Q: What is the target, and where does the binder sit?

A: It is a DUF2493 domain-containing protein from Eubacteriales. The site spans a helix, strand residues and nearby loops, and an 87-residue minibinder meets it with its third and fourth helices.

Q: Here are the starting sequences.

Target: MRVAVVGSRQCGDLDFFKIKQNLPEDCTEIVSGGAQGVDTLAKKCAEEYGYRYTEFLPDYATHGRTAPLVRNRLIVDHSDFVLAFWDYKSNGTRSTLAYALEQDKPVKIILL

Binder: RDEERRRELRRIIREAERALDDPESSEEEVDRLVKRLAGELEKVEEPSSKDLLAILLILHSVPERFPEIDTDGLLRLVERKVEKVNQ

The two are predicted to dock like this:
Amino acid sequence: MRVAVVGSRQCGDLDFFKIKQNLPEDCTEIVSGGAQGVDTLAKKCAEEYGYRYTEFLPDYATHGRTAPLVRNRLIVDHSDFVLAFWDYKSNGTRSTLAYALEQDKPVKIILL
Amino acid sequence: RDEERRRELRRIIREAERALDDPESSEEEVDRLVKRLAGELEKVEEPSSKDLLAILLILHSVPERFPEIDTDGLLRLVERKVEKVNQ
């Protein structure tokens, strides 16, 4: 199972063990956006526990100011499940979650 | 039965979504729907993760249009349900 790990740039005391604890048991791959905060912890989680790691970075040359939005949709589209760590404030994370819901993706939400 | 309660919750979720998409909706209408969501969510023992997400998205949108509506009660209820579902 490919798991998108998404979340806020502001993540407080969250560590990558918390990400591990919340992954589905059949997780084989972490998909993330390469940003600060939750995305960085997702990369560390994949490295520590041996998951495949796929990262989508914004392509500003192609998409300009919408590059982060397009990148977030690619993350959801390349995953089977979305694990979100959301501070209830981040509009980027809100937008990604709204897209996941629209696409009928399974989600698990950890509120920070 | 919890499934009937989940179906009623989803009906109210869709109604709230439509109200927030409609620029002519009143503050009183949206406030009533927030209170109704709280009442229906409290009845559901195991709400789905998708329904909880839909409610969170509604709650995120409400202050942008109607900052005077009190959403704290529903948000705390959603937080408790999310914790239980994640166990």
């Amino acid at each position: 199972m490919r798991v998108a790990v998404v979340g806020s740039r502001q993540c407080g005391d969250l560590d990558f063990f918390k990400i591990k604890q919340n992954l589905p048991e059949d997780c084989t791959e972490i998909v993330s956006g390469g940003a600060q905060g939750v995305d960085t912890l997702a990369k560390k989680c994949a490295e520590e526990y041996g998951y495949r790691y796929t990262e989508f970075l914004p392509d500003y040359a192609t998409h300009g100011r919408t590059a982060p939005l397009v990148r977030n949709r690619l993350i959801v589209d390349h995953s089977d499940f979305v694990l979100a760590f959301w501070d209830y404030k981040s509009n980027g994370t809100r937008s990604t979650l709204a897209y996941a819901l629209e696409q009928d993706k399974p989600v698990k939400i950890i509120l920070l | 039965r919890d499934e009937e309660r989940r179906r009623e919750l989803r009906r109210i979720i869709r109604e709230a979504e439509r109200a927030l998409d409609d620029p002519e909706s009143s503050e009183e209408e949206v406030d009533r729907l927030v209170k109704r969501l709280a009442g229906e969510l409290e009845k559901v023992e195991e709400p789905s993760s998708k329904d909880l997400l839909a409610i969170l998205l509604i709650l995120h949108s409400v202050p942008e249009r109607f900052p005077e509506i009190d959403t704290d009660g529903l948000l705390r209820l959603v937080e408790r349900k999310v914790e239980k579902v994640n166990q």

What holds them together?

A: Binder L53, L56 and L57 cover a largely hydrophobic surface that includes target L97, A98, L101, V107, I109 and L111. On one side, binder K50 forms a salt bridge with target D104; on the other, binder H60 lies against target W86, Y88 and R94. All structures and binding effects here are computed and would need checking by experiment.

Q: What does L53I/E83R do to the binder?

A: This mutant comes out ahead in the prediction and becomes the parent sequence. On helix 3, I53 touches target L97, L101, V107 and I109, as leucine did, while position 83 on helix 4 has no steady contact either way. Binder V82 gains target I109, though S49 and K50 lose some contacts. Isoleucine's branching may suit the patch better, but the substitutions are not separated.

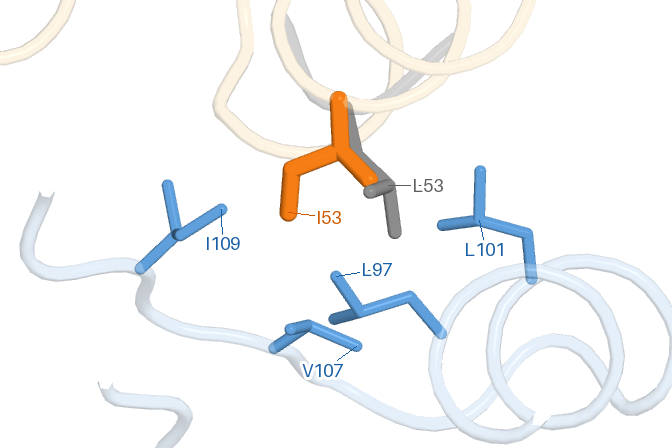
L53I beside target L97, L101, V107 and I109, with the old side chain gray, the new one orange and target residues blue. Throughout, dashed lines are the polar contacts of just the one model drawn; a bond that most other predictions lack is treated as absent in the text.

Q: How about L57I, a turn along the same helix?

A: Predicted binding is essentially unchanged, so the parent sequence stays. The side chain keeps target R94 and A98 and trades W86 for L97, while binder H60 and S61 gain hydrogen bonds. Either isomer seems to fit.

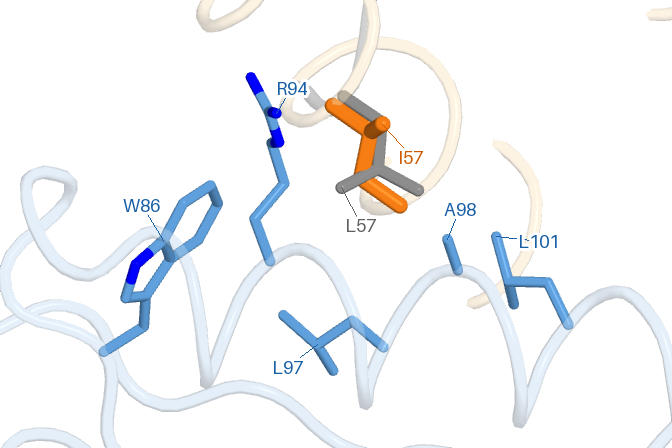
L57I with target W86, R94, L97 and A98.

Q: What happens with V82G/R83K, on helix 4?

A: It falls far behind in the prediction, with no reliable placement of the binder. Glycine removes the side chain that touched target I109 and tends to destabilize helices, a plausible cause, although R83K may contribute.

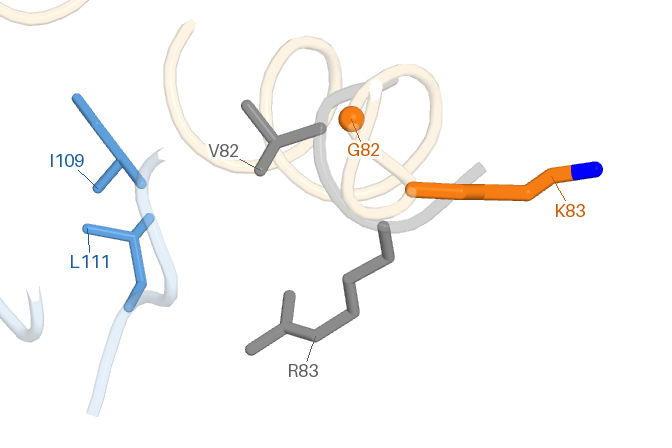
V82G/R83K with target I109 and L111.

Q: And E17Q/L59I?

A: The modelled interaction gets much weaker. Binder position 17, on helix 1, makes no steady contact in either form. Binder L59 had a backbone hydrogen bond to target Y88 that I59 lacks, while binder H60 gains one to target N91. Branching near the backbone may disturb helix 3 here, but the contacts hardly explain so large a drop.

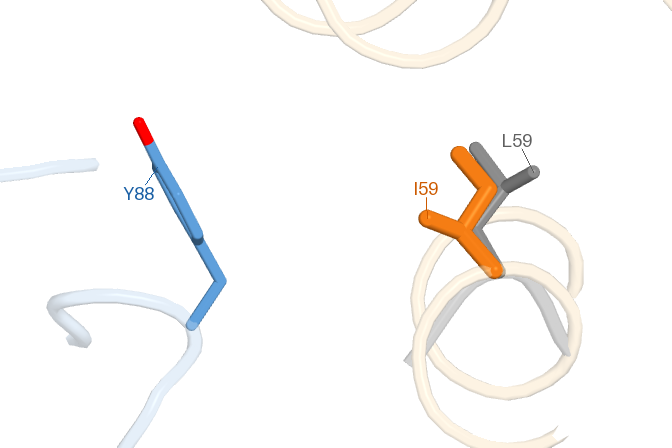
L59I with target Y88.

Q: What about I53Q/L56F?

A: This mutant is predicted to bind far more weakly, and its position on the target is uncertain. Glutamine puts a polar amide where I53 met hydrophobic side chains, and phenylalanine adds bulk where L56 lay against target Y88 and L111. Either could spoil the fit.

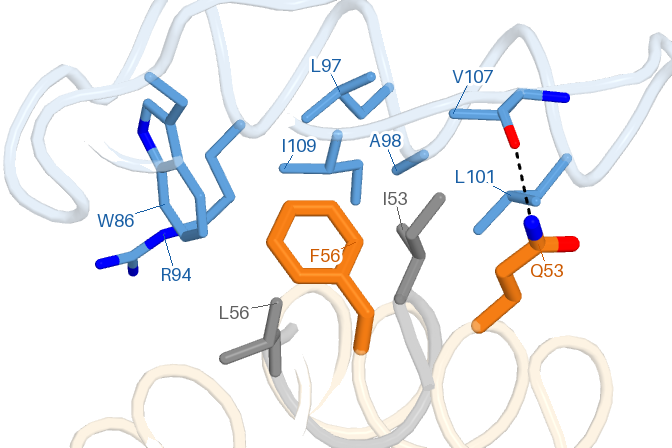
I53Q/L56F with target W86, L97, L101, V107 and I109.

Q: How does K50F/L56F fare?

A: It comes out far behind in the prediction, again without a trustworthy bound arrangement. Phenylalanine cannot replace binder K50's salt bridge to target D104. L56F is shared with the previous mutant, which makes it suspect, but neither pair isolates it.

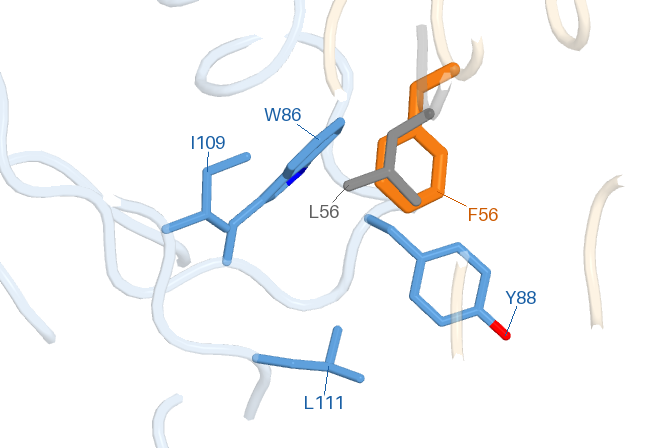
L56F with target W86, Y88, I109 and L111.

Q: What does I53L/L57M do?

A: Predicted binding becomes much weaker. L53 reaches the same target residues as I53, and M57 exchanges target W86 for L97. Binder H60 also loses W86 as L56 picks it up, and binder V82 leaves target I109. Undoing L53I may cost something, and flexible methionine may seat the helix less well.

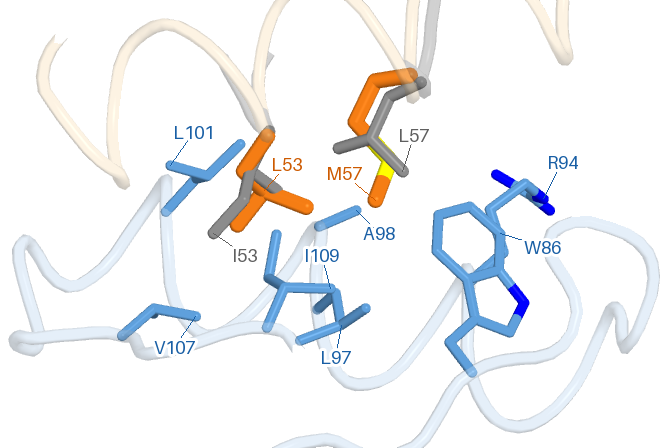
I53L/L57M with target W86, R94, L97, A98, L101 and I109.

Q: And K50H/I53M?

A: The modelled interaction weakens sharply. H50 still touches target L101 but has no salt bridge to D104, consistent with a shorter, mostly neutral side chain. M53 keeps isoleucine's partners, yet binder L56 loses target L111. Lost charge and altered shape could both matter.

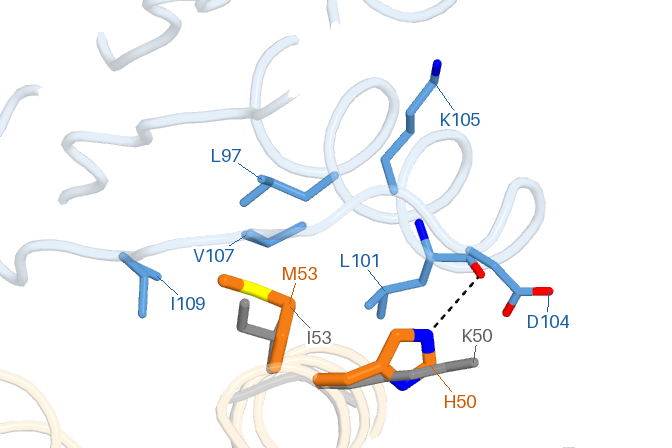
K50H/I53M with target L97, L101, D104, V107 and I109.

Q: What comes of V34L/I53A?

A: It comes out behind in the prediction. Binder position 34, on helix 2, has no steady target contact before or after. A53 retains target L101 and I109 but no longer reaches L97 or V107, suggesting an underfilled patch. Binder L56 gains contacts with target Y88 and I109 as L59 and V82 lose theirs.

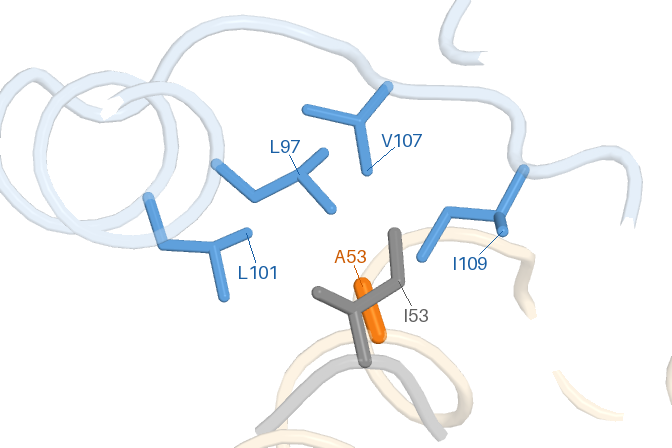
I53A with target L97, L101, V107 and I109.

Q: How about H60I/L75I?

A: This mutant is predicted to bind more weakly. I60 keeps histidine's neighbors, but binder positions 59 and 60 lose their backbone hydrogen bonds to target Y88, and position 75 on helix 4 loses touch with that ring. New polar links from binder S61 and E64 to target R94 apparently do not compensate.

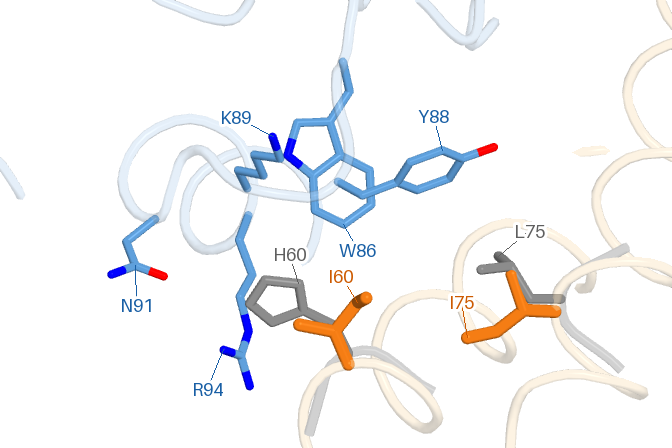
H60I/L75I with target W86, Y88 and R94.

Q: What does K50R do?

A: The modelled interaction gets stronger, and this mutant becomes the parent sequence. Arginine preserves the salt bridge to target D104 and the contact with L101, and adds a hydrogen bond to L101's backbone. Its broad guanidinium group probably helps by serving the acid and the backbone carbonyl together.

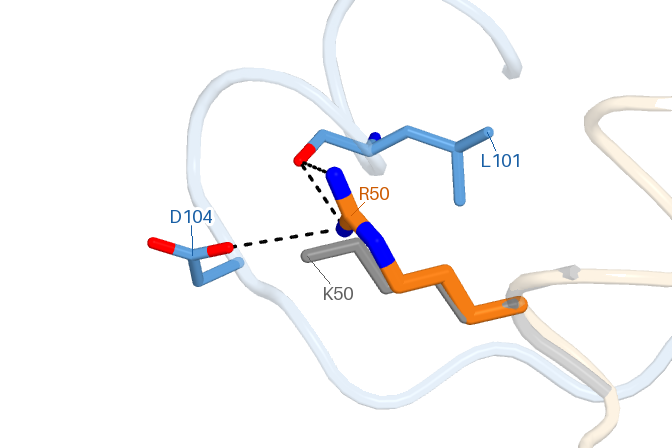
K50R with target L101 and D104.

Q: And K43R/H60Y?

A: It is predicted to bind more tightly, and both substitutions enter the parent sequence. Y60 keeps histidine's contacts with target W86, Y88 and R94, and also reaches K89, hydrogen bonding to its backbone. Binder L56 gains a backbone hydrogen bond to target Y88. Position 43, on helix 2, has no steady contact either way, so the longer aromatic side chain is the likelier cause, though it is not isolated.

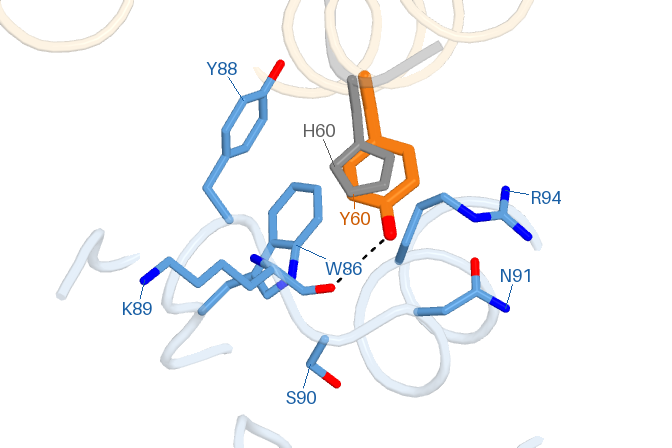
H60Y with target W86, Y88, K89 and R94.

Q: What does I53A do on its own?

A: It comes out behind the new parent sequence in the prediction. Alanine again gives up target L97 and V107. Binder L56 shifts from target L111 to I109, which binder V82 loses. Here the cost belongs to position 53, probably because a methyl group cannot fill the space that isoleucine occupies.

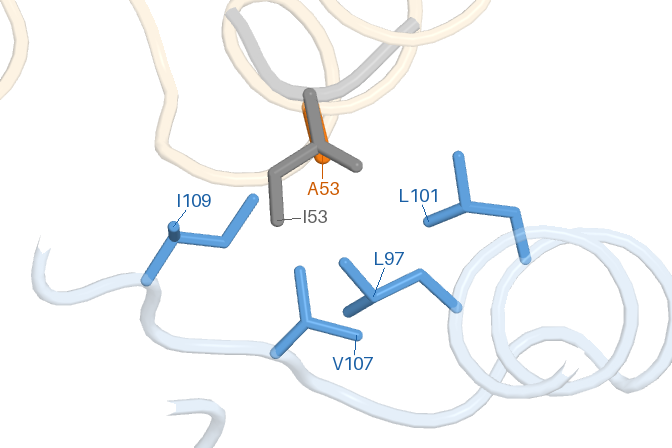
I53A with target L97, L101, V107 and I109.

Q: How does S61D fare, on helix 3?

A: The prediction stays about level, and the parent sequence keeps serine. S61 had no steady contact, whereas aspartate forms a salt bridge with target R94. The cost of taking water away from the charges may cancel their attraction.

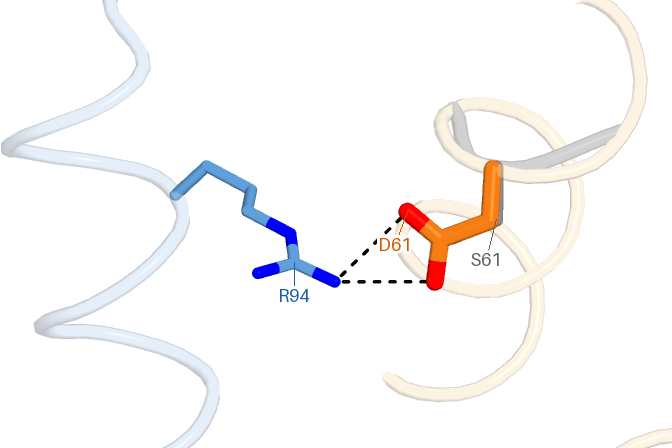
S61D with target R94.

Q: What about S49E/I53A?

A: The modelled interaction gets weaker. Binder S49 only grazed target V107, and E49 rests against target K108, but A53 holds on to I109 alone. Binder N86 loses its hydrogen bond to that residue's backbone, and binder R83 comes near the like charge of target K108. The substitution at 49 evidently does not rescue alanine at 53.

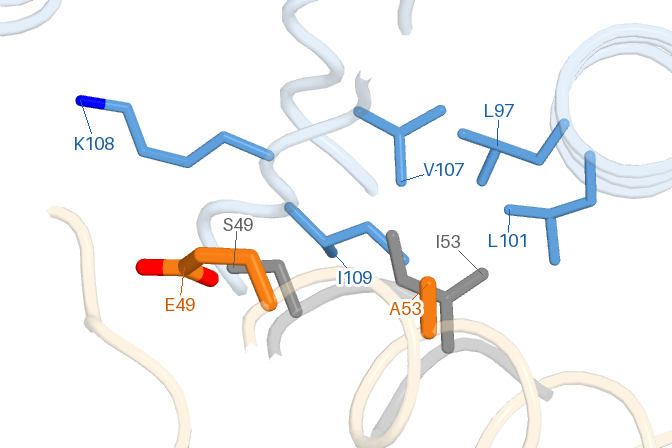
S49E/I53A with target L97, L101, V107, K108 and I109.

Q: And L56F by itself?

A: It is predicted to bind far more weakly. The ring keeps target Y88 and L111 and adds W86 and I109, but the backbone hydrogen bond to Y88 disappears. Binder L57 loses target W86 and L97, and binder Y60 hydrogen bonds to target N91 in place of K89. The larger side chain seems to gain contacts by crowding its neighbors out of theirs.

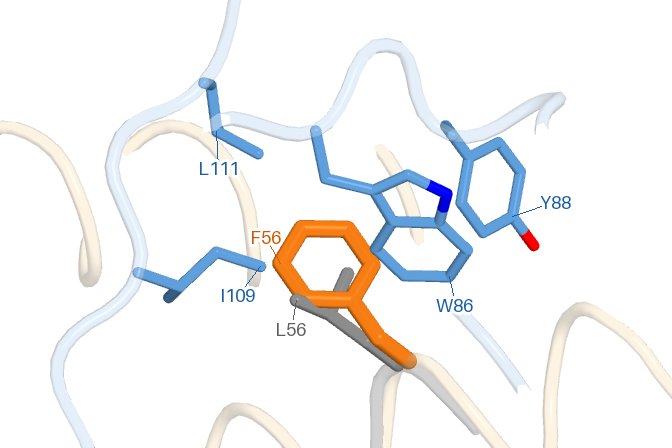
L56F with target W86, Y88, I109 and L111.

Q: What happens with L56Y/Y60K?

A: The prediction puts it far behind. Y56 behaves like phenylalanine, reaching target W86 and I109 while losing the backbone hydrogen bond to Y88. K60 stays near target Y88 and R94 but gives up W86 and K89. Crowding at 56 and loss of the ring at 60 may both contribute.

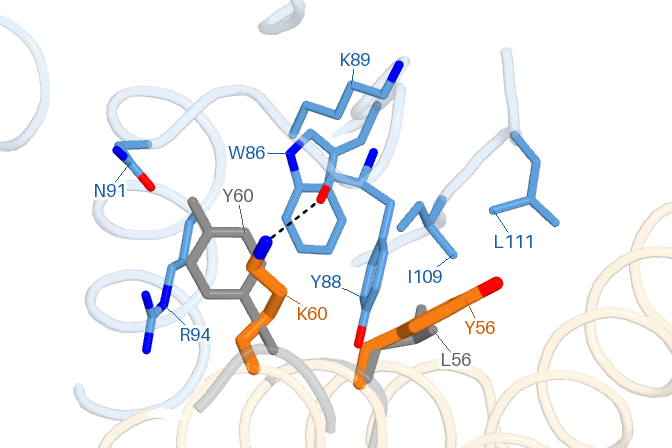
L56Y/Y60K with target W86, Y88, K89, R94, I109 and L111.

Q: How about L59W?

A: Predicted binding is about the same, so it is not carried forward. Leucine only brushed target Y88, whereas tryptophan lies against W86 and Y88, and binder E79 gains a hydrogen bond to Y88. Meanwhile binder L56 loses target Y88 and binder L57 loses target W86, so the gains and losses appear to balance.

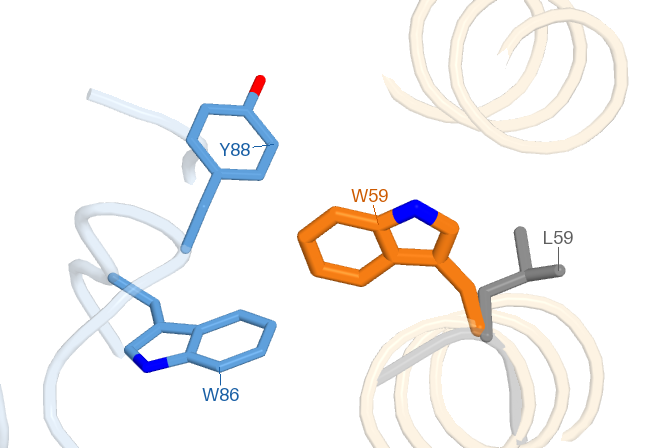
L59W with target W86 and Y88.

Q: Which design is best overall?

A: The one carrying K43R/K50R/L53I/H60Y/E83R. It comes out far ahead of the start in the prediction, with a confidently modelled interface.

Its sequence is: RDEERRRELRRIIREAERALDDPESSEEEVDRLVKRLAGELERVEEPSSRDLIAILLILYSVPERFPEIDTDGLLRLVERKVRKVNQ

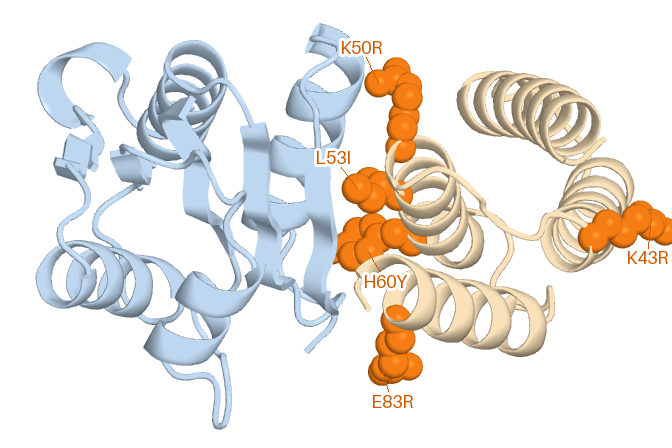
The whole final complex, with the target pale blue, the binder pale orange and the side chains that differ from the start as orange spheres.

Q: What does this target want from a binder?

A: The predictions favor branched aliphatic side chains along the middle of binder helix 3: isoleucine at 53 against target L97, L101, V107 and I109, leucine at 56, and leucine or isoleucine at 57. Flanking them, they favor arginine at 50, for target D104 and the L101 backbone, and probably tyrosine at 60, for the loop at target Y88 and K89. On helix 4, binder L75, E79, V82 and N86 extend the interface over target Y88 and the strand from K108 to L111.

They disfavor alanine at binder position 53 and an aromatic ring at 56. Paired substitutions also suggest avoiding a polar residue at 53, glycine at 82, and loss of the charge at 50 or the ring at 60. Extra contacts from aspartate at 61 or tryptophan at 59 bring no clear predicted gain.